# Shaping an antibody Fv against the molybdopterin synthase sulfur carrier subunit

A loop asparagine, surrounded by polar heavy-chain side chains, marked the site where an antibody Fv met its target, the molybdopterin synthase sulfur carrier subunit. Nearby lay a strand carrying a leucine and a helix bearing glutamates and a lysine.

Target: MLDVKYFGAVAEKTKVDGETLAISNLSLQELVDELEQKYDLSSLSYSIAVNQKMVQDTNSYMLMSNDVVALLPPFAGG

Starting Fv: VH: QVQLQQPGAELVKPGASVKMSCKASGYDDDFSDFTWVKQRPGQGLEWIGDINAKYGRTNYNEKFKSKATLTVDTSSSTAYMQLRSLTSEDSAVYYCARADPFIDPSSGLSGYWGQGTSVTVSS VL: DIVLTQSPVSLAVSLGQRATISCRASESVSDSERSSMYWYQQKPGQAPKLLIYRDSKLASGIPARFSGSGSRTDFTLTIHPVEADDVATYYCQQLYGNIYTFGGGTKLEIK

Predicted starting complex, target first:
């Protein structure tokens, strides 16, 4: 089971601040692809953190059960 | 409404293999995991492994890596578990479980279980 | 492998009283971000039913008289008040780092 948290412009699109997902056997990029399809997020710029640590290479990160994933839009300073 | 349909019973001979199904219906998603659990009569629960319904990635209990093979047919929303080289220790009820990640997160994790397949290995 | 040891193996509790079931992990199954303990109820001839997820959260439709507590290696399921419908076997299960293990089970009876 994963926790996903949405912030700023991402949360405006999802209409929720977060959710718990009963999945674990996928890469971080695969999770992002499923969320982008569900909530139509592909036009947004955002970064991804897992367990409060930024992840740059989402294709190589394999999710673990009980991971907390955050979708973070850029801050106003750019 | 979500459901997992498993065959009720399998009678098999020692040394043979058995392949059992777990058919999912009523799920809104196509990418949650199927989880397989063994329970011998009068005994506790053992995790066998899980498989992602869409991406086919597996995660096995090391104890079962030489015994079980998990597969999925995405077009029919059906997971399969094959057990090989059957012995009397493989006689058990085998459960599959799958949550719907978006409908009810509190009941989604292992809250949707099949009724189990009773495998009996007899000579 | 993480081993979960449940105690007691069985207990008998009067209606209306408190039942306390312990689950001890051989290694920590939590950290500052992740909670990985789950509790199940199983009645004879039935599939397991989720009671508690992520240490202390109630599953949908589970009455508040069930509660989970603990962290790291020491976890507790509490049932208060105990009702006749609670006669069952209770299992803890950990899911830390994608490895599932179950405790050996605790049988609850009404005395």

All structures and binding effects were computed with a model, not measured. Residues are numbered sequentially along each chain, and each step was built on and compared with the running best.

## The heavy-chain loops and CDR-L1

Step 1, heavy-chain Asp33Ser in CDR-H1, was predicted to stabilize the complex. The aspartate had hydrogen-bonded to target Ser24 and the Asn25 backbone. Serine held only Ser24, but heavy-chain Asn52 and Arg57 formed new hydrogen bonds with target Asn25, suggesting that a smaller side chain let its neighbours settle against the loop. The mutation was kept.

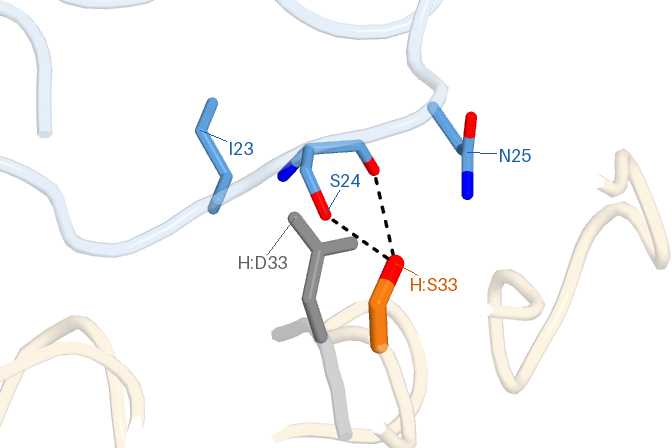
Heavy-chain Asp33Ser, with the old side chain in gray, the new one in orange, and target Ile23, Ser24 and Asn25 in blue. Here and below, any dashes link polar atoms that lie close in one sampled model; the discussion ignores those that don't recur across predictions.

Step 2 introduced heavy-chain Phe102His + Pro105Thr in CDR-H3, and predicted binding was much weaker. Phenylalanine had nestled among target Glu19, Leu21, Leu35 and Lys38, while proline had rested on target Thr20. Neither replacement held a lasting contact. Both added polarity where nonpolar packing probably mattered, though their effects could not be separated. The pair was discarded.

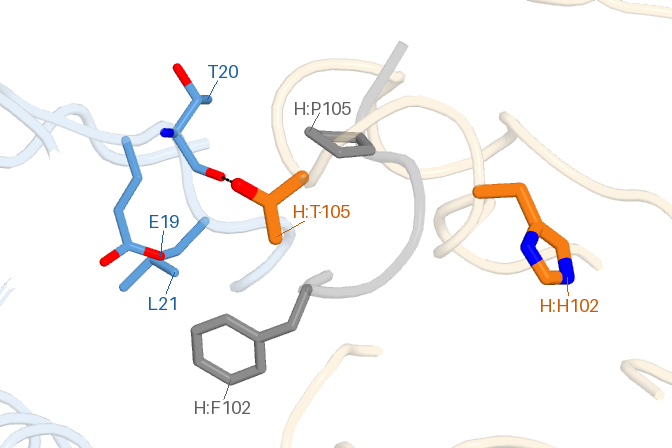
Heavy-chain Phe102His + Pro105Thr near target Glu19, Thr20 and Leu21, with the old binder overlaid on the new pose.

With heavy-chain Pro101Val + light-chain Ser35Ala in step 3, predicted affinity increased. In CDR-H3, valine retained proline's contact with target Ile23, reached Leu21 and formed a backbone hydrogen bond with Ala22. Unlike proline, valine has an amide hydrogen to donate, which may explain that bond. In CDR-L1, alanine preserved serine's backbone bond to target Asn66. Neither mutation was tested alone, and both were carried forward.

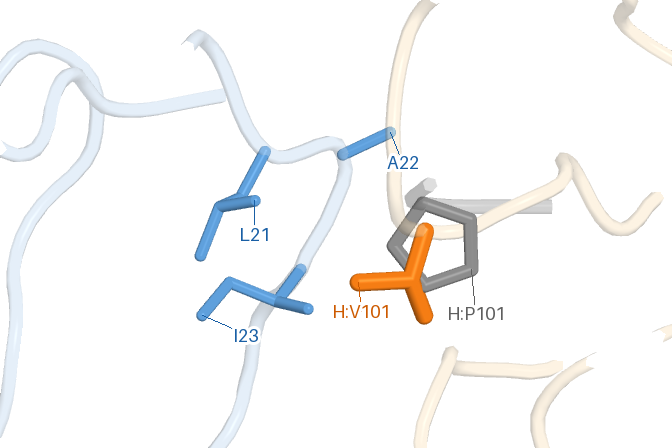
Heavy-chain Pro101Val beside target Leu21, Ala22 and Ile23.

Step 4, heavy-chain Tyr55Lys + Phe102Lys, was predicted to destabilize the complex severely. Tyr55, in CDR-H2, had lain against target Leu26 and Glu30 and hydrogen-bonded to Glu34. The mutant could not be placed reliably on the target, so its contacts were unknown. Flexible, charged lysines were presumably poor substitutes for one or both aromatic rings, and the running best stood.

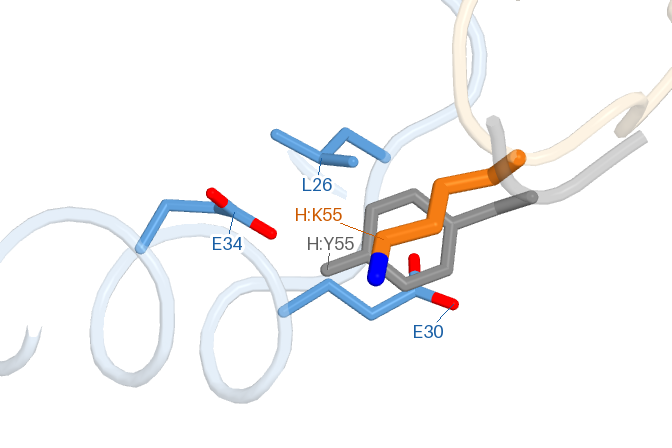
Heavy-chain Tyr55Lys with target Leu26, Glu30 and Glu34.

For step 5, heavy-chain Ile51Thr + light-chain Ala35Lys, the predicted effect was strongly negative. CDR-H2 position 51 only grazed target Asn25 with either side chain, while the lysine lost alanine's backbone bond to target Asn66. Heavy-chain Phe102 also left target Leu35, and light-chain Leu95 lost its packing with target Ser65. Either altered packing within the antibody or the added charge might have shifted the fit. Neither mutation was kept.

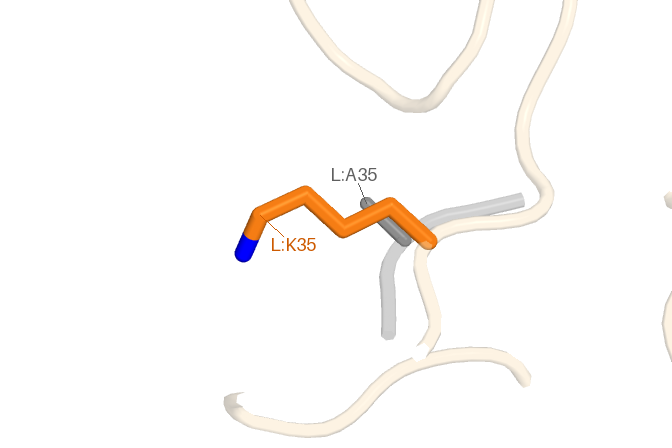
Light-chain Ala35Lys, with the old binder overlaid on the new pose and no target residue near enough to draw.

Step 6 made heavy-chain Phe102Met alone, and the variant was expected to be a much weaker binder. Methionine reached target Lys38 but gave up Glu19, Leu21 and Leu35. Hydrophobicity by itself thus seemed insufficient: this patch probably needed the breadth and rigidity of a ring. Phenylalanine stayed.

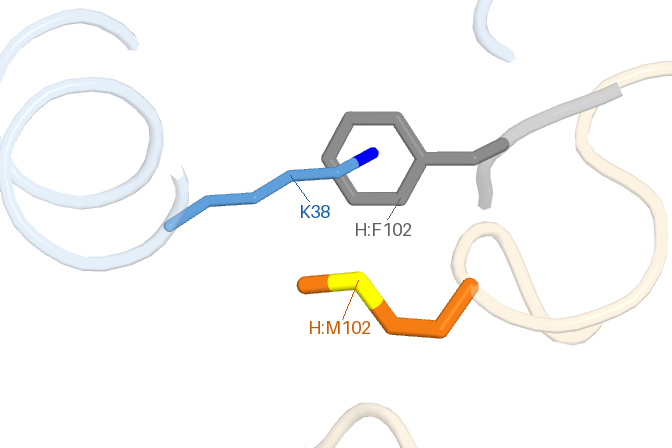
Heavy-chain Phe102Met beside target Lys38, with the old binder overlaid on the new pose.

## CDR-L3 and CDR-H1 at the target's loops

Light-chain Leu95Phe, in step 7, left predicted binding about the same. Both residues at this CDR-L3 position lay against target Ser65 and bonded to it through their backbone, so the larger side chain apparently added little. New hydrogen bonds from light-chain Arg34 and Ser36 to target Asn66 brought no clear benefit, and leucine was retained.

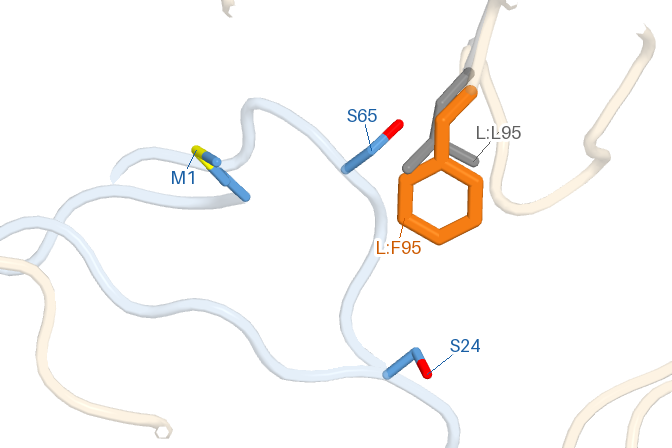
Light-chain Leu95Phe among target Met1, Ser24 and Ser65.

In step 8, heavy-chain Ser32Gly + Ser33Asp, predicted binding became stronger. Position 32 remained peripheral, shifting from target Ala22 toward Ile23. The restored aspartate fitted against target Ile23 and Asn25 and hydrogen-bonded to the Ser24 and Asn25 backbone, whose amides are natural partners for a carboxylate. Heavy-chain Arg57 gained contacts with target Asn25, Leu26 and Glu30, although heavy-chain Asn52 and light-chain Leu95 lost hydrogen bonds.

Because removing this aspartate had helped in step 1, its value probably depended on its surroundings, which now included flexible Gly32 and Val101 in the heavy chain. The pair joined the running best.

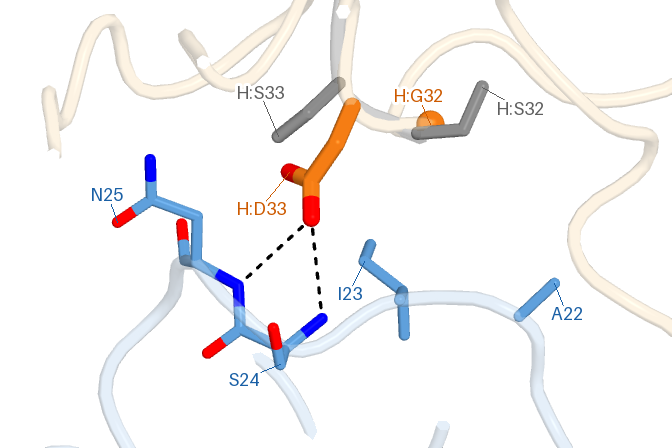
Heavy-chain Ser32Gly + Ser33Asp along target Ala22, Ile23, Ser24 and Asn25.

Step 9, light-chain Tyr100Phe in CDR-L3, had an essentially neutral predicted effect. Neither ring engaged the target consistently, so the hydroxyl probably contributed little there. The mutation was not adopted.

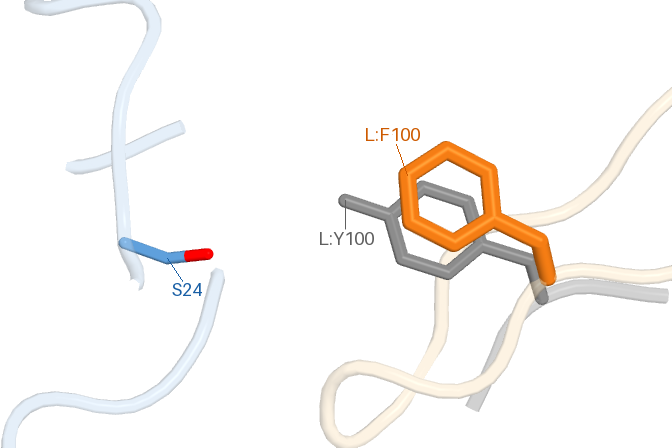
Light-chain Tyr100Phe with target Ser24.

Step 10 combined light-chain Gly97Leu + Tyr100Phe, and predicted affinity hardly moved. Leucine packed against target Met64, which glycine had only skimmed, and light-chain positions 97 and 98 gained backbone bonds to target Ser65. Phe100 remained disengaged. The added contacts did not explain the flat outcome, and the pair was set aside.

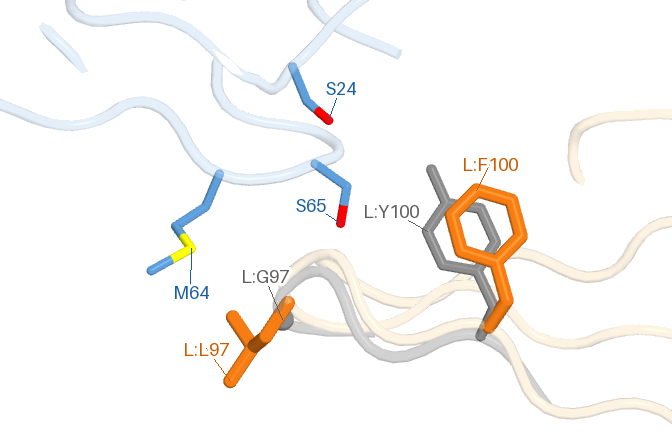
Light-chain Gly97Leu + Tyr100Phe with target Ser24, Met64 and Ser65.

Heavy-chain Phe31His, the CDR-H1 mutation of step 11, was predicted to destabilize the complex greatly. Histidine met target Ile23 and Glu34 as phenylalanine had, but heavy-chain Tyr55 and Arg57 lost packing with target Glu34 and Glu30, respectively. Burying a polar ring against isoleucine may have been costly, and the neighbouring contacts seemed to loosen too. Phe31 was retained.

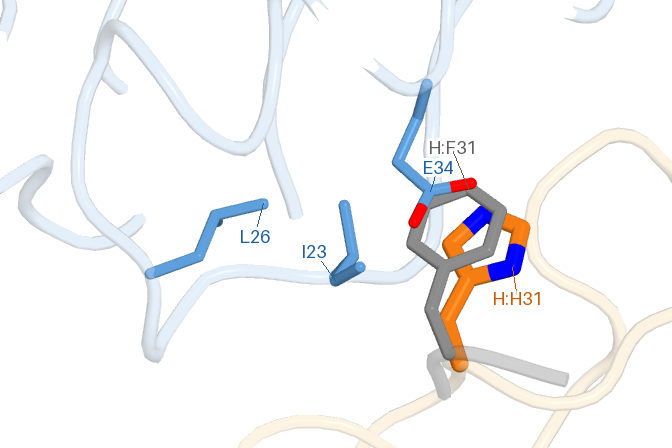
Heavy-chain Phe31His near target Ile23, Leu26 and Glu34.

## CDR-H2, CDR-H3 and the light-chain rim

After heavy-chain Tyr55Phe + Phe102Val in step 12, predicted affinity decreased. Phe55 packed against target Leu26, Glu30 and Glu34 but lacked the hydroxyl that had bonded to Glu34. The shorter Val102 kept only target Leu21, and heavy-chain Asp50 and Arg57 lost backbone bonds to target Asn25. Either mutation could have contributed, and both were dropped.

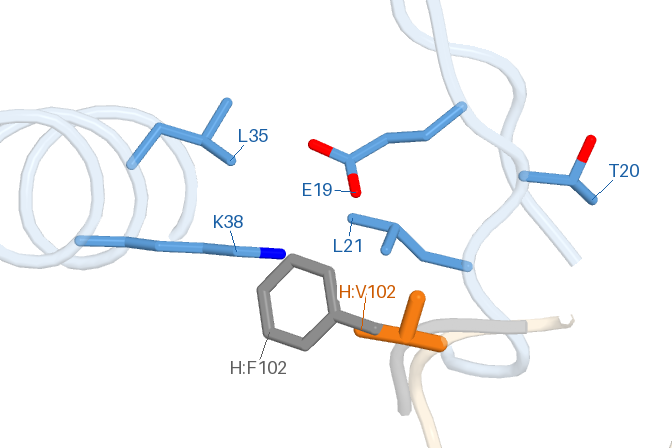
Heavy-chain Phe102Val with target Glu19, Thr20, Leu21, Leu35 and Lys38.

Step 13, heavy-chain Thr58Ala + Asp100Glu, made no appreciable difference to predicted binding. Alanine gave up a glancing CDR-H2 contact with target Asn25, while either acid in CDR-H3 merely brushed target Ala22. Both side chains appeared peripheral, and the running best was unchanged.

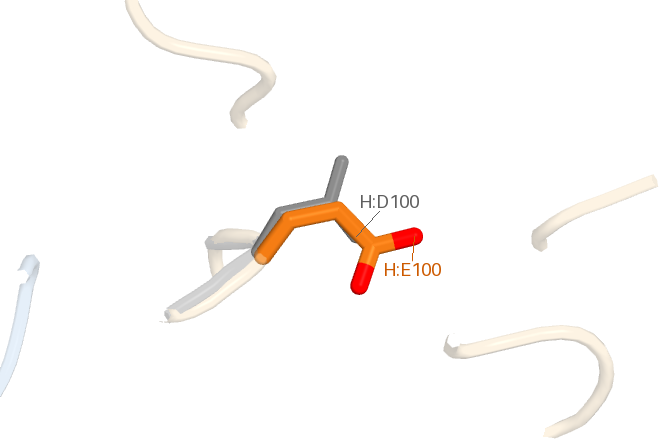
Heavy-chain Asp100Glu, with no target residue near enough to draw.

The step 14 variant, light-chain Ala35Glu + Leu95Phe, was expected to bind about as well as the running best. Glutamate, like alanine, stayed at the fringe of target Asn66. Phenylalanine kept target Ser65 and also reached Ser24, but as in step 7, extra bulk seemed to offer little. Neither mutation went forward.

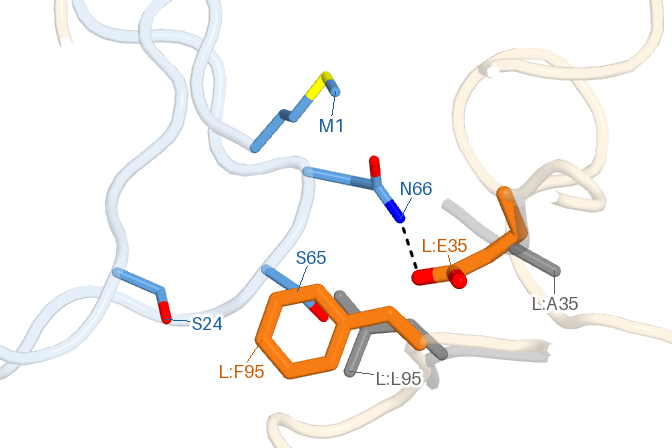
Light-chain Ala35Glu + Leu95Phe with target Met1, Ser24, Ser65 and Asn66.

In step 15, heavy-chain Asn52Thr + Ala99Ser, the predicted effect was negative. In CDR-H2, threonine exchanged asparagine's packing against target Asn25 for a hydrogen bond to its backbone, while CDR-H3 position 99 stayed marginal to target Ala22. Heavy-chain Asp33 lost its bonds to the target loop and its packing with Asn25. The new bond may have come at the expense of an existing network, and the pair was rejected.

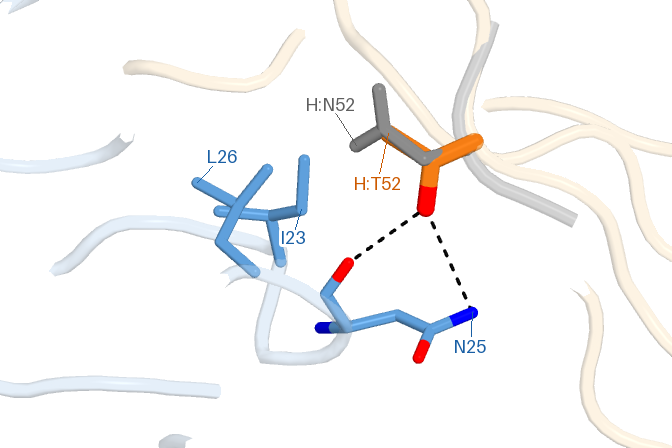
Heavy-chain Asn52Thr beside target Ile23, Asn25 and Leu26.

With heavy-chain Thr58Ile + light-chain Ala35Gly in step 16, predicted affinity held roughly steady. Isoleucine, like threonine, scarcely reached target Asn25. Glycine turned a faint contact with target Asn66 into a backbone hydrogen bond, which perhaps mattered little at this edge. The pair was not kept.

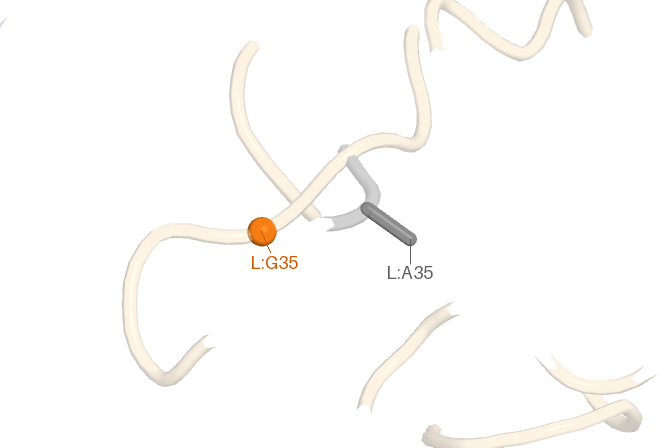
Light-chain Ala35Gly, with the old binder overlaid on the new pose and no target residue within drawing range.

## The whole interface

The best design overall came from step 8 and was predicted to bind far more strongly than the starting Fv. It carried heavy-chain Ser32Gly + Pro101Val and light-chain Ser35Ala, with heavy-chain position 33 back at aspartate.

Final Fv: VH: QVQLQQPGAELVKPGASVKMSCKASGYDDDFGDFTWVKQRPGQGLEWIGDINAKYGRTNYNEKFKSKATLTVDTSSSTAYMQLRSLTSEDSAVYYCARADVFIDPSSGLSGYWGQGTSVTVSS VL: DIVLTQSPVSLAVSLGQRATISCRASESVSDSERASMYWYQQKPGQAPKLLIYRDSKLASGIPARFSGSGSRTDFTLTIHPVEADDVATYYCQQLYGNIYTFGGGTKLEIK

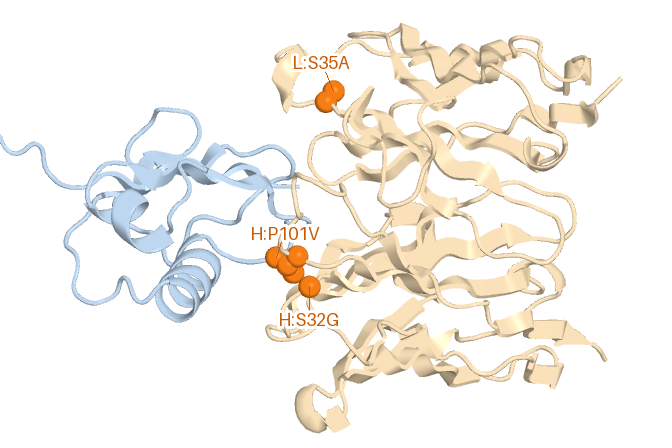
The final complex, with the target in pale blue, the binder in pale orange and side chains that differ from the start as orange spheres.

The predictions favored an interface carried mainly by the heavy chain. Phenylalanine was preferred at position 102, over target Leu21 and Leu35, and at position 31, against target Ile23. Heavy-chain Val101, though never tested alone, offered both nonpolar packing and a backbone bond to target Ala22.

Around target Ser24 and Asn25, the favored arrangement was a polar network of heavy-chain Asp33, Asp50, Asn52 and Arg57, with glycine at position 32. On the target helix, Glu34 paired with heavy-chain Lys54 and Tyr55, and Glu30 with heavy-chain Arg57.

The predictions argued against polar replacements for either phenylalanine, nonaromatic ones at heavy-chain position 102, and combinations that loosened the Asn25 network without compensation. Heavy-chain Ile51Thr + light-chain Ala35Lys was also a pair to avoid. The changes tried in CDR-L3 and at heavy-chain position 58 were tolerated, but even those that added contacts brought no clear predicted gain.